# Shaping an antibody against a DUF1488 family protein

This site on a DUF1488 family protein from Burkholderiales posed a problem of mixed chemistry. Aromatic and aliphatic side chains, spread over a helical face and its neighboring loops, lay among arginines and glutamates. A binder had to cover the nonpolar surface while leaving each charge with either a partner or access to water.

The binder was an antibody Fv, and each mutant was compared with the best design up to that point, called the parent. Nothing was measured in a laboratory: all structures and outcomes were computed predictions.

Target sequence: MSFDSCTDACERFELRFESLFVEGRALSFPCDAQGHVDLDALSERARCNYLYARAVVGREFRTPAVRHSELH

Starting Fv: VH: QVQLQQSGPRLVRPSQTLSLTCAISGDSITNIDVIWSWIRQSPSRGLEWLGRTYYRSKWRDDYAVSVKSRITVNPDTSRNQFTLQLNSVTPEDTALYYCARAHRDEDLPLPPFDYWGQGTLVTVSS VL: QSALTQPASVSGSPGQSITISCTGTSSVTDFFGLLSWYQQHPDKAPKVLLYEVSKRPSGVSSRFSGSKSGNTASLTISGLQAEDQADYHCSSPTDSLETVFGGGTKLTVL

The predicted pose of the binder on its target:
Amino acid sequence: MSFDSCTDACERFELRFESLFVEGRALSFPCDAQGHVDLDALSERARCNYLYARAVVGREFRTPAVRHSELH
Amino acid sequence: QVQLQQSGPRLVRPSQTLSLTCAISGDSITNIDVIWSWIRQSPSRGLEWLGRTYYRSKWRDDYAVSVKSRITVNPDTSRNQFTLQLNSVTPEDTALYYCARAHRDEDLPLPPFDYWGQGTLVTVSS
Amino acid sequence: QSALTQPASVSGSPGQSITISCTGTSSVTDFFGLLSWYQQHPDKAPKVLLYEVSKRPSGVSSRFSGSKSGNTASLTISGLQAEDQADYHCSSPTDSLETVFGGGTKLTVL
């Protein structure tokens, strides 16, 4: 059962950091349509991964892109 | 099964260059999931991370601000080893030097040091 | 001094529990959830004891546990044994992605 109040107009997005070196390797984080990630909603490990990914854009990851989330 | 074997001189005179080698067995220096570091230990400063090198389509490095002007970490892929060069040493560089590996995976971007060399005590004195 | 502060020494008797603290400055706040603990016996290299504050690598006894509150991490050793006599170091990434270590804590088992 979902406790989410999301409707048909509520789109789910993720901010995706794709690896520069390993095809298919990426880190993804829930975000709004503008790519804003709510750090307080992330687990501690996810928060650390997000801050890390941001710090190494251009070194390990491509510039992140917002995409529609695939939950299954 | 991963082993890090250190070698290099144990006595260095002030103003000279300290050079140490770390030979790797059971892993590849170009393993994209690992980071190779140098760490030293002294009574006055404890454990001190000096720098790292790692392979991401080309060799990359990061150095501690405290030594950045004097340090180079060099990979040698043909021998599966990496070296520490620390220039213009003073007696304050006297320490037990370790090489270490950190294994990174998708879910642990800044991992701990899981394998360490045996340590090399380097004395800087005239 | 160091971005991570530990007590210089702690002691306990066999069978007791002891706790070693590690307090970080603001420079380690962002990555404090990645804090690790290392055990170092005399004349040996450090060995990772815990990572991500509380996770144990394979082969590390469940007598070792970790936690954090704010910018203070704690290593707890229960059922203290003579072999636990060693130096213990905490370590964390900084906001500039360097690695820093605490000054170390010498544990004496009486």
């Amino acid at each position: 059962m979902s406790f989410d109040s999301c409707t048909d107009a509520c789109e789910r997005f993720e901010l995706r950091f794709e690896s520069l070196f390993v095809e298919g390797r990426a880190l993804s984080f829930p975000c709004d349509a503008q790519g804003h990630v709510d750090l307080d909603a992330l687990s501690e490990r996810a928060r650390c991964n997000y801050l890390y990914a941001r710090a190494v854009v251009g070194r390990e990851f491509r510039t992140p892109a917002v995409r529609h989330s695939e939950l299954h | 099964q991963v082993q890090l074997q250190q070698s290099g001189p144990r006595l260095v005179r002030p103003s000279q260059t300290l050079s140490l080698t770390c030979a790797i067995s059971g892993d590849s220096i170009t393993n994209i999931d690992v980071i190779w570091s140098w760490i030293r230990q002294s009574p006055s400063r404890g454990l001190e991370w000096l720098g790292r090198t790692y392979y991401r389509s080309k060799w990359r490095d990061d150095y501690a601000v405290s030594v950045k002007s004097r340090i180079t970490v060099n990979p040698d892929t043909s021998r599966n080893q990496f070296t520490l060069q620390l220039n213009s040493v003073t007696p304050e560089d006297t320490a037990l030097y370790y090489c270490a590996r950190a294994h990174r995976d998708e879910d642990l971007p800044l991992p701990p040091f899981d394998y360490w060399g045996q340590g090399t005590l380097v004395t800087v004195s005239s | 001094q160091s971005a991570l502060t530990q007590p210089a020494s702690v002691s306990g008797s066999p069978g007791q529990s002891i706790t070693i603290s590690c307090t970080g400055t603001s420079s380690v706040t962002d990555f404090f959830g990645l804090l690790s603990w290392y055990q170092q016996h005399p004349d040996k290299a450090p060995k990772v004891l815990l990572y991500e504050v509380s996770k144990r690598p394979s082969g590390v006894s469940s007598r070792f546990s970790g936690s954090k509150s704010g910018n203070t991490a704690s290593l707890t050793i229960s059922g203290l044994q003579a072999e636990d006599q060693a130096d213990y170091h905490c370590s964390s990434p900084t906001d500039s992605l360097e690695t820093v270590f605490g000054g170390g804590t010498k544990l004496t088992v009486l």

Binder residues are marked VH or VL, and numbering runs sequentially along each chain, without an antibody numbering scheme.

In the starting model, CDR-H3, CDR-L1 and CDR-L3 gathered around the target's helical Cys48, Leu51 and Tyr52, while CDR-H1 and CDR-H2 met its loop at Phe21. Salt bridges joined VH Asp33 to target Arg25, VH Asp62 to target Arg59, VH Arg56 and Arg104 to target Glu60, VL Glu52 to target Arg45, and VL Lys68 to target Glu44.

## CDR-H1 and the light-chain loops

The first mutant combined VH Ile32 to Asn with VL Thr29 to Ser, and was predicted to bind about as strongly as the parent. VH Ile32 had rested against target Phe21 and Val22, while VL Thr29 had only grazed target Arg47. Neither replacement held a steady contact, which suggested that the original contacts contributed little. The parent was retained.

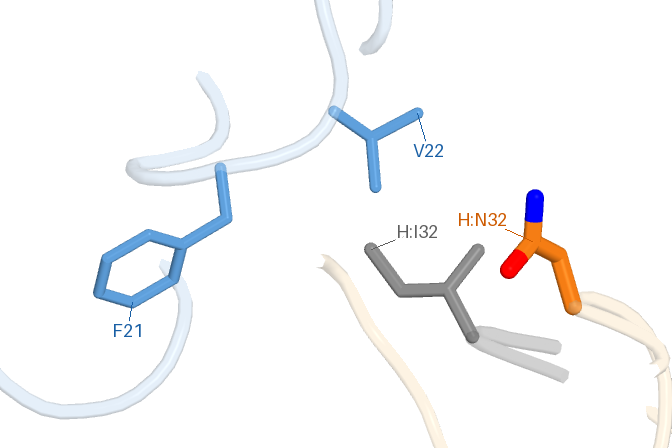
VH Ile32 to Asn beside target Phe21 and Val22, with the old side chain in gray, the new one in orange and target residues in blue. Dashes in these pictures mark polar contacts in a single prediction; the description keeps to bonds found in a majority of the models.

With VL Gly33 changed to Ala, recognition of the target was expected to improve. The glycine had scarcely reached target Glu44 and Cys48, whereas the alanine packed against Glu44. Its methyl group may have filled a small gap or restricted a flexible backbone. The gain came even though VL Asp30 lost its salt bridge and backbone hydrogen bond to target Arg47. This mutant became the parent.

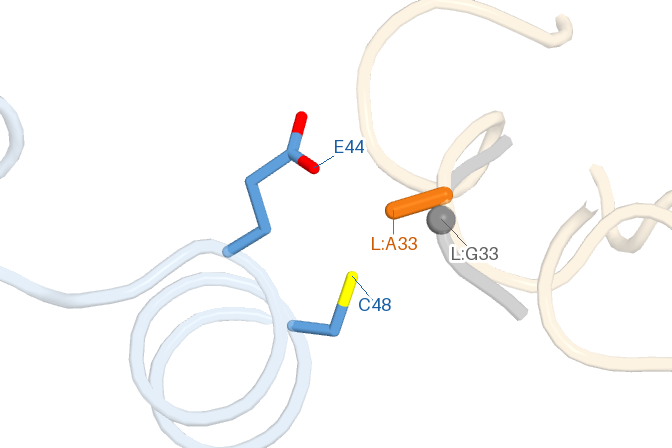
VL Gly33 to Ala, with target Glu44 and Cys48.

Relative to the parent, VL Leu34 to Trp together with VL Leu97 to Glu seemed in the model to disfavor complex formation greatly. The leucines had lain against target Cys48 and Tyr52, respectively. The mutant could not be placed reliably on the target, so its contacts were unknown. Crowding by the indole and a carboxylate on nonpolar surface were both plausible causes, and neither change was kept.

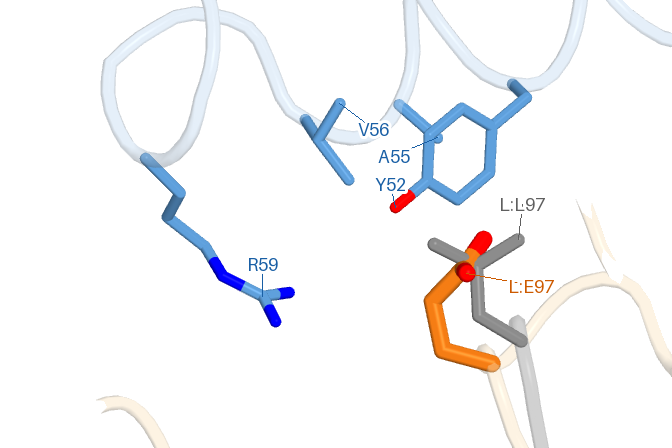
VL Leu97 to Glu, laid onto the parent's pose, with target Tyr52, Ala55, Val56 and Arg59.

## CDR-H3 and CDR-H2

The mutant carrying VH Leu108 to Lys was predicted to bind more weakly than the parent. Leucine had packed against target Arg45, but lysine found no lasting partner. VH Asp107 also lost its backbone hydrogen bond to that arginine, VH Leu110 left target Tyr52, and VH Arg56 came near the like charge of target Arg25. An arginine offers methylene groups for nonpolar packing, and replacing its leucine neighbor with a cation probably exchanged that packing for repulsion. Leucine stayed.

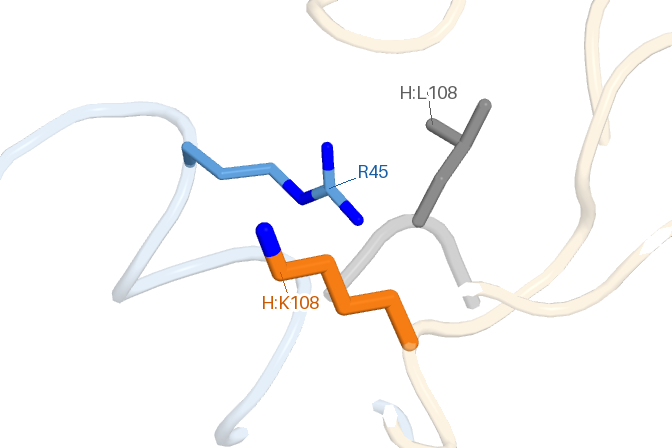
VH Leu108 to Lys, with target Arg45.

If VH Arg56 was changed to His, predicted recognition continued essentially unaltered. Arginine had leaned on target Phe21 in this parent, while histidine only brushed target Phe21, Arg25 and Glu60. The long cationic side chain therefore seemed dispensable, although replacing it brought no advantage and the parent stood.

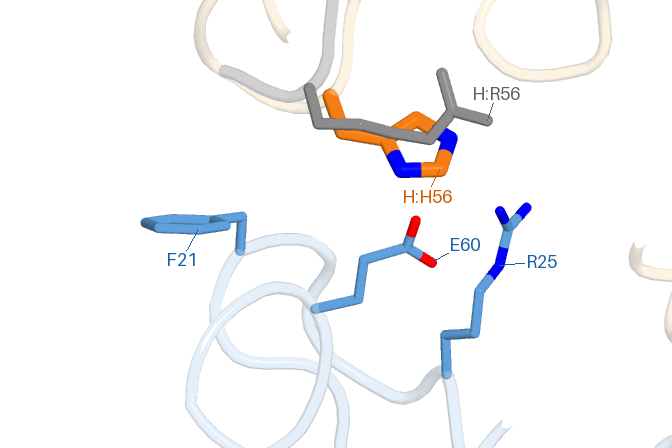
VH Arg56 to His, with target Phe21, Arg25 and Glu60.

Compared with the parent, VH Arg60 to Lys plus VH Asp107 to Leu seemed to leave modelled complex formation unaffected. The lysine preserved the packing against target Phe21 and added a hydrogen bond to the backbone of target Arg59. At VH position 107, the backbone hydrogen bond to target Arg45 survived, while that to target Asn49 did not. A residue that interacts through its main chain can often accept a very different side chain, which may explain the tolerance. The pair was not carried forward.

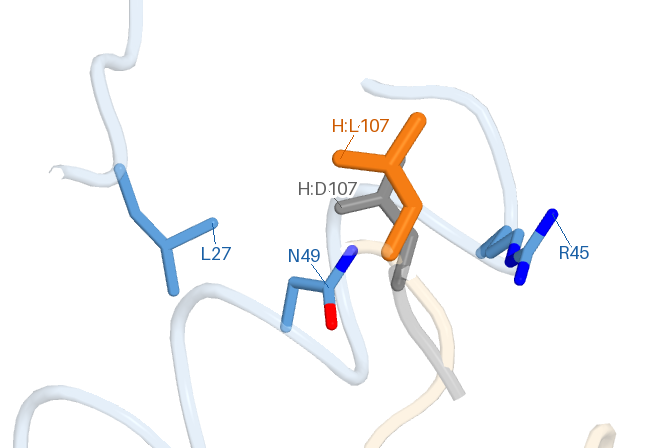
VH Asp107 to Leu, with target Leu27, Arg45 and Asn49.

## Along the target helix

A mutant with VH Leu110 to Phe and VL Asp30 to Asn was computed to bind about as well as the parent. Like the residues they replaced, the phenylalanine lay against target Tyr52 and the asparagine against target Leu51. Elsewhere, VH Arg56 left target Phe21 and approached target Arg25, and VH Pro109 lost its packing with target Asn49. These shifts had no evident net cost, and the parent remained.

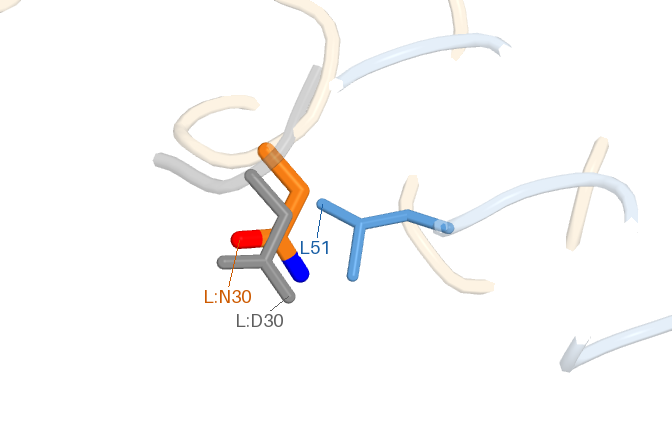
VL Asp30 to Asn, with target Leu51.

With VL Glu52 changed to Tyr, recognition was expected to deteriorate. Glutamate had both packed against target Arg45 and formed a salt bridge with it, whereas tyrosine made only a glancing contact. Aromatic rings can stack on arginine, but here the ring apparently could not substitute for a complementary charge. Glutamate was kept.

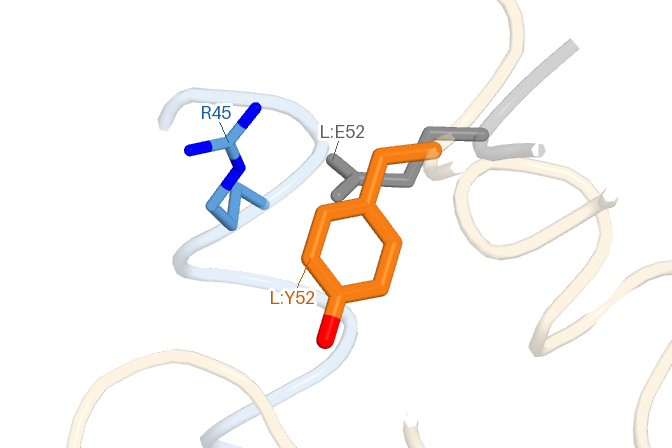
VL Glu52 to Tyr, with target Arg45.

## The heavy chain across the target's loops and helix

Relative to the parent, VH Arg60 to Leu appeared to favor complex formation in the model. Arginine had packed against target Phe21, while leucine merely skimmed target Arg59 and Glu60, so its own contacts did not explain the gain. Elsewhere, however, VH Lys58 settled against target Phe21, VH Asp61 made a backbone hydrogen bond to target Arg59, and VH Pro109 reached target Cys48. Removing a positive charge near target Arg59 may have let the loop sit better. This mutant became the parent, with VL Ala33 still in place.

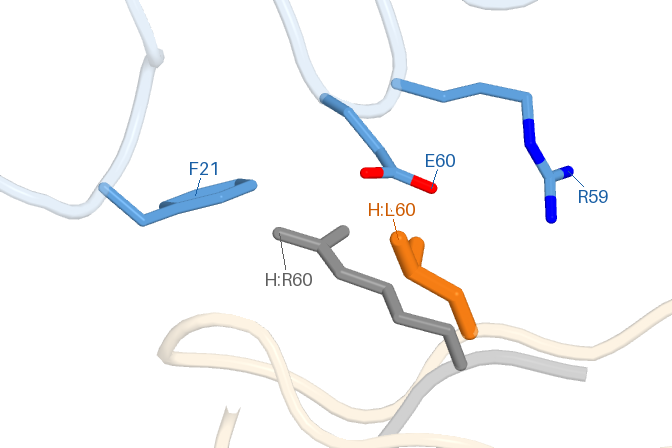
VH Arg60 to Leu, with target Phe21, Arg59 and Glu60.

The combination of VH Asp33 to Gln and VH Ser57 to Leu gave a predicted binding strength much like the parent's. Glutamine gave up the salt bridge to target Arg25, while leucine extended the serine's contact with target Phe21 to include Val22. VH Arg104 also lost its hydrogen bond to target Tyr52. Added packing may have offset the polar losses, or each change may have mattered little. Neither was adopted.

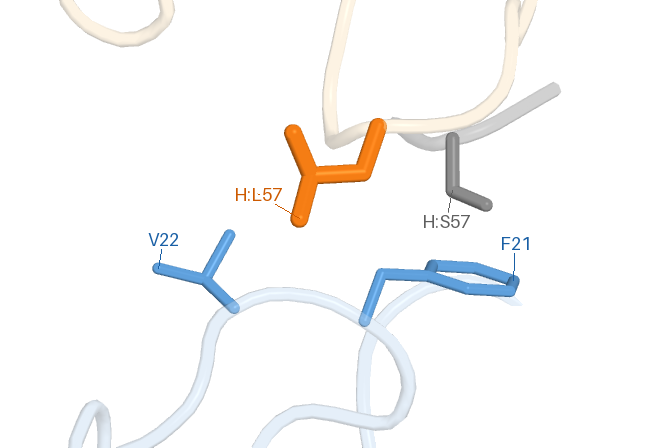
VH Ser57 to Leu, with target Phe21 and Val22.

If VH Pro109 was changed to Leu, recognition was expected to stay about the same. Proline had touched target Cys48, Asn49 and Tyr52. Leucine lost the cysteine contact, kept the others and made a backbone hydrogen bond to target Asn49. Replacing proline frees a backbone NH but removes a conformational restraint, and the exchange seemed roughly even. The parent kept its proline.

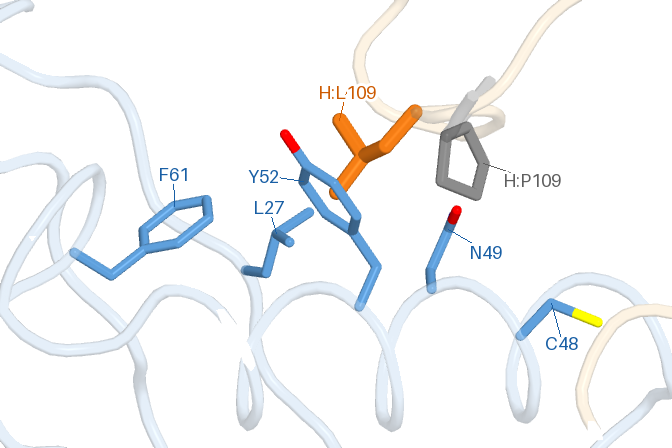
VH Pro109 to Leu, with target Leu27, Cys48, Asn49, Tyr52 and Phe61.

Against the parent, VH Leu60 to Asp seemed to disfavor the modelled complex. Leucine had lightly touched target Arg59 and Glu60, and aspartate only grazed Arg59, without forming a salt bridge. The contacts that VH Lys58, Asp61 and Pro109 had gained with leucine all disappeared. Since both arginine and aspartate fared worse than leucine, this position near opposite target charges appeared to prefer an uncharged side chain. Leucine was retained.

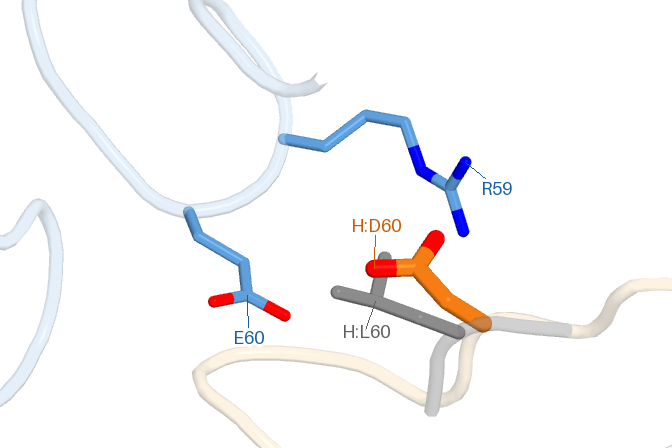
VH Leu60 to Asp, with target Arg59 and Glu60.

## CDR-L1, CDR-L3 and neighboring CDR-H3

The mutant bearing VL Asp30 to Trp and VL Ala33 to Asn was predicted to bind less strongly than the parent. Tryptophan still met target Leu51 and asparagine still met target Glu44, so the contacts offered no clear explanation. Either larger side chain might have fitted less comfortably, but their effects could not be separated. Both were dropped.

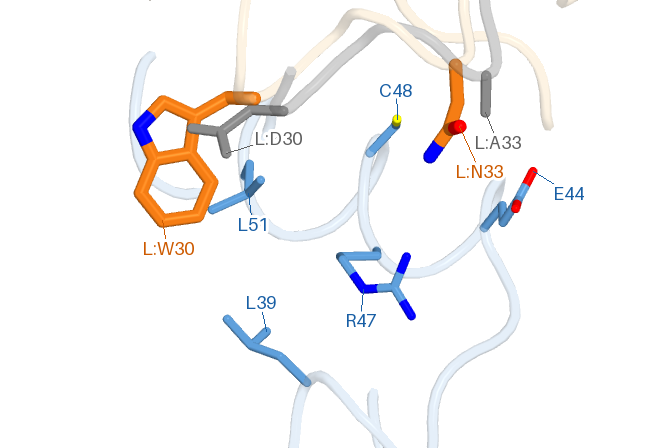
VL Ala33 to Asn and VL Asp30 to Trp, with target Leu39, Glu44, Arg47, Cys48 and Leu51.

With VH Glu106 to Trp and VL Leu34 to Tyr made together, predicted recognition deteriorated sharply. The glutamate had hardly touched target Arg45, whereas tryptophan lay against target Arg25, Leu27 and Phe61. Tyrosine kept the leucine's contact with target Cys48 and added hydrogen bonding to target Asn49. Meanwhile, packing was lost between VH Leu108 and target Arg45, VH Pro109 and target Cys48, and VL Leu97 and target Ala55. The large rings may have won their contacts at the expense of the surrounding fit, and the parent stood.

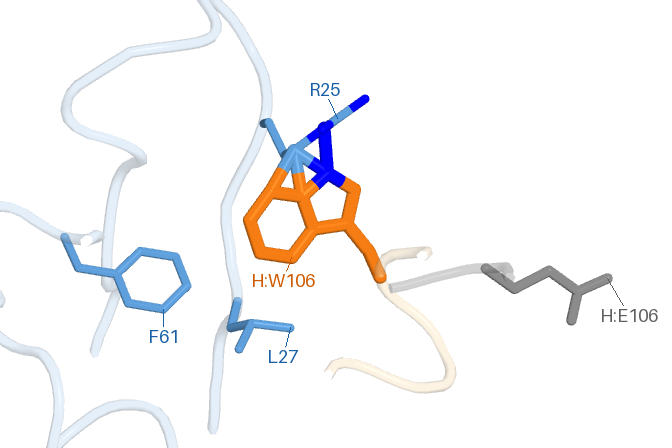
VH Glu106 to Trp, with the parent laid onto the new pose, beside target Arg25, Leu27 and Phe61.

Relative to the parent, VL Leu97 to Trp was computed to disfavor complex formation strongly. Leucine had spanned target Tyr52 and Ala55, but tryptophan held only the tyrosine. VH Pro109 also came away from target Cys48 and Asn49, and VH Leu110 from target Tyr52. Because this change was made alone, it gave clearer evidence that extra bulk here could disturb packing across both chains. It was discarded.

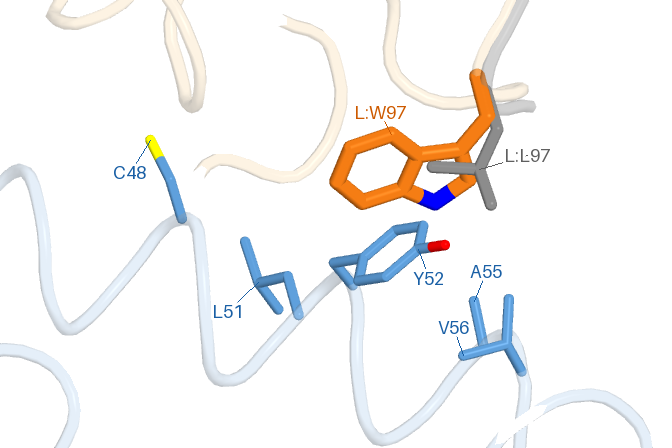
VL Leu97 to Trp, with target Cys48, Leu51, Tyr52, Ala55 and Val56.

## Around target Glu60, Tyr52 and Asn49

The VH Tyr54 to Asn mutant was predicted to bind about as strongly as the parent. Tyrosine had only skirted target Arg59 and Glu60, and asparagine made no persistent contact. VH Leu60 gained packing against target Glu60, while VH Arg104 lost its hydrogen bond to target Tyr52 and VH Pro109 left target Cys48. The phenol ring seemed to contribute little, and the parent was unchanged.

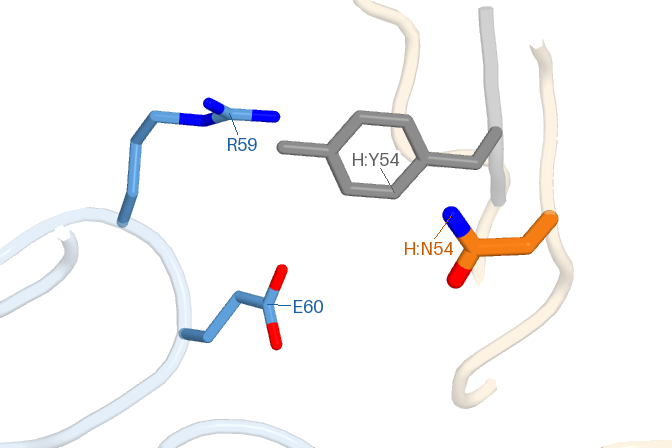
VH Tyr54 to Asn, with target Arg59 and Glu60.

When VH Tyr54 to His was paired with VH Pro109 to Met, recognition was expected to improve. Histidine remained marginal, just touching target Tyr52 and Glu60. Methionine gave up the proline's contact with target Cys48, kept Asn49 and Tyr52, reached the target strand at Leu27 and made a backbone hydrogen bond to Asn49. Leucine at this position had made that bond without a net gain, so methionine's longer reach was an attractive explanation. However, neither change was tested alone, and both passed into the new parent.

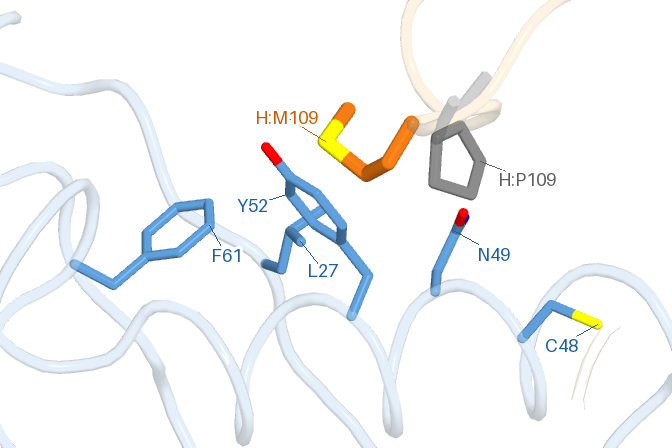
VH Pro109 to Met, with target Leu27, Cys48, Asn49, Tyr52 and Phe61.

Compared with that parent, VH Met109 to Ile plus VL Leu34 to Phe seemed to disfavor the predicted complex severely. Isoleucine still packed against target Asn49, but lost the backbone hydrogen bond and the contacts with target Leu27 and Tyr52. Phenylalanine touched target Arg45 as well as Cys48. VH Arg56 lost its packing with target Val22 and its salt bridge to target Glu60, and VH Asp107 lost its backbone hydrogen bond to target Asn49. Branching close to the backbone, aromatic bulk or both may have distorted the fit. Neither change was kept.

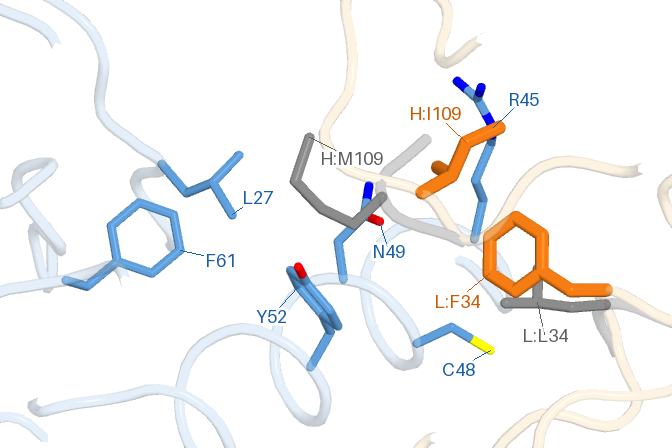
VH Met109 to Ile and VL Leu34 to Phe, with target Leu27, Arg45, Cys48, Asn49, Tyr52 and Phe61.

## The whole interface

The best design carried VL Gly33 to Ala, VH Arg60 to Leu, VH Tyr54 to His and VH Pro109 to Met. It was predicted to bind far better than the starting Fv, and its interface was modelled with confidence.

Final Fv: VH: QVQLQQSGPRLVRPSQTLSLTCAISGDSITNIDVIWSWIRQSPSRGLEWLGRTHYRSKWLDDYAVSVKSRITVNPDTSRNQFTLQLNSVTPEDTALYYCARAHRDEDLMLPPFDYWGQGTLVTVSS VL: QSALTQPASVSGSPGQSITISCTGTSSVTDFFALLSWYQQHPDKAPKVLLYEVSKRPSGVSSRFSGSKSGNTASLTISGLQAEDQADYHCSSPTDSLETVFGGGTKLTVL

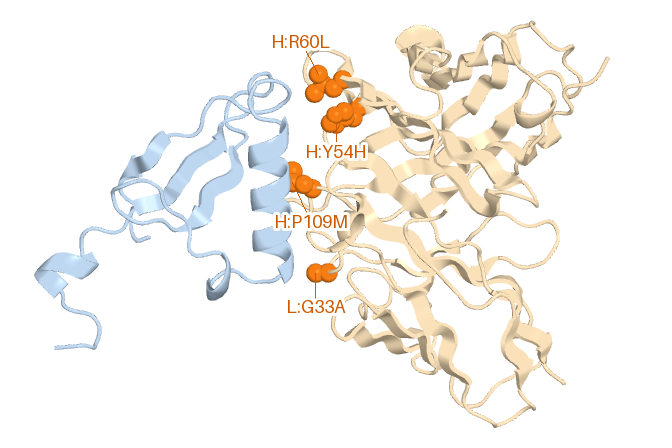
The final complex, with the target in pale blue, the binder in pale orange and side chains that differ from the start as orange spheres.

The predictions favored a closely fitted nonpolar surface over the target helix from Cys48 to Ala55, supplied by VL Phe31, Leu34 and Leu97 with VH Met109 and Leu110. A small alanine suited VL position 33, beside target Glu44. A flexible methionine at VH position 109 reached target Leu27 and was favored in company with VH His54.

Around this core, the models favored an acid at VL position 52 and an aliphatic side chain at VH position 108, both facing target Arg45, and an uncharged leucine at VH position 60. Salt bridges from VH Asp62, VH Arg104 and VL Lys68 were present in both the starting and final models, although those residues were never varied. VH positions 32, 56 and 107 appeared tolerant of the changes tried.

The predictions argued against lysine at VH position 108, either charge at VH position 60, and tryptophan at VL position 97. Aromatic rings at VL position 34 and glutamate at VL position 97 also called for caution, since every mutant containing them fared far worse, though always alongside another change. Overall, the models favored side chains that added reach or complemented a charge while leaving the neighboring packing intact.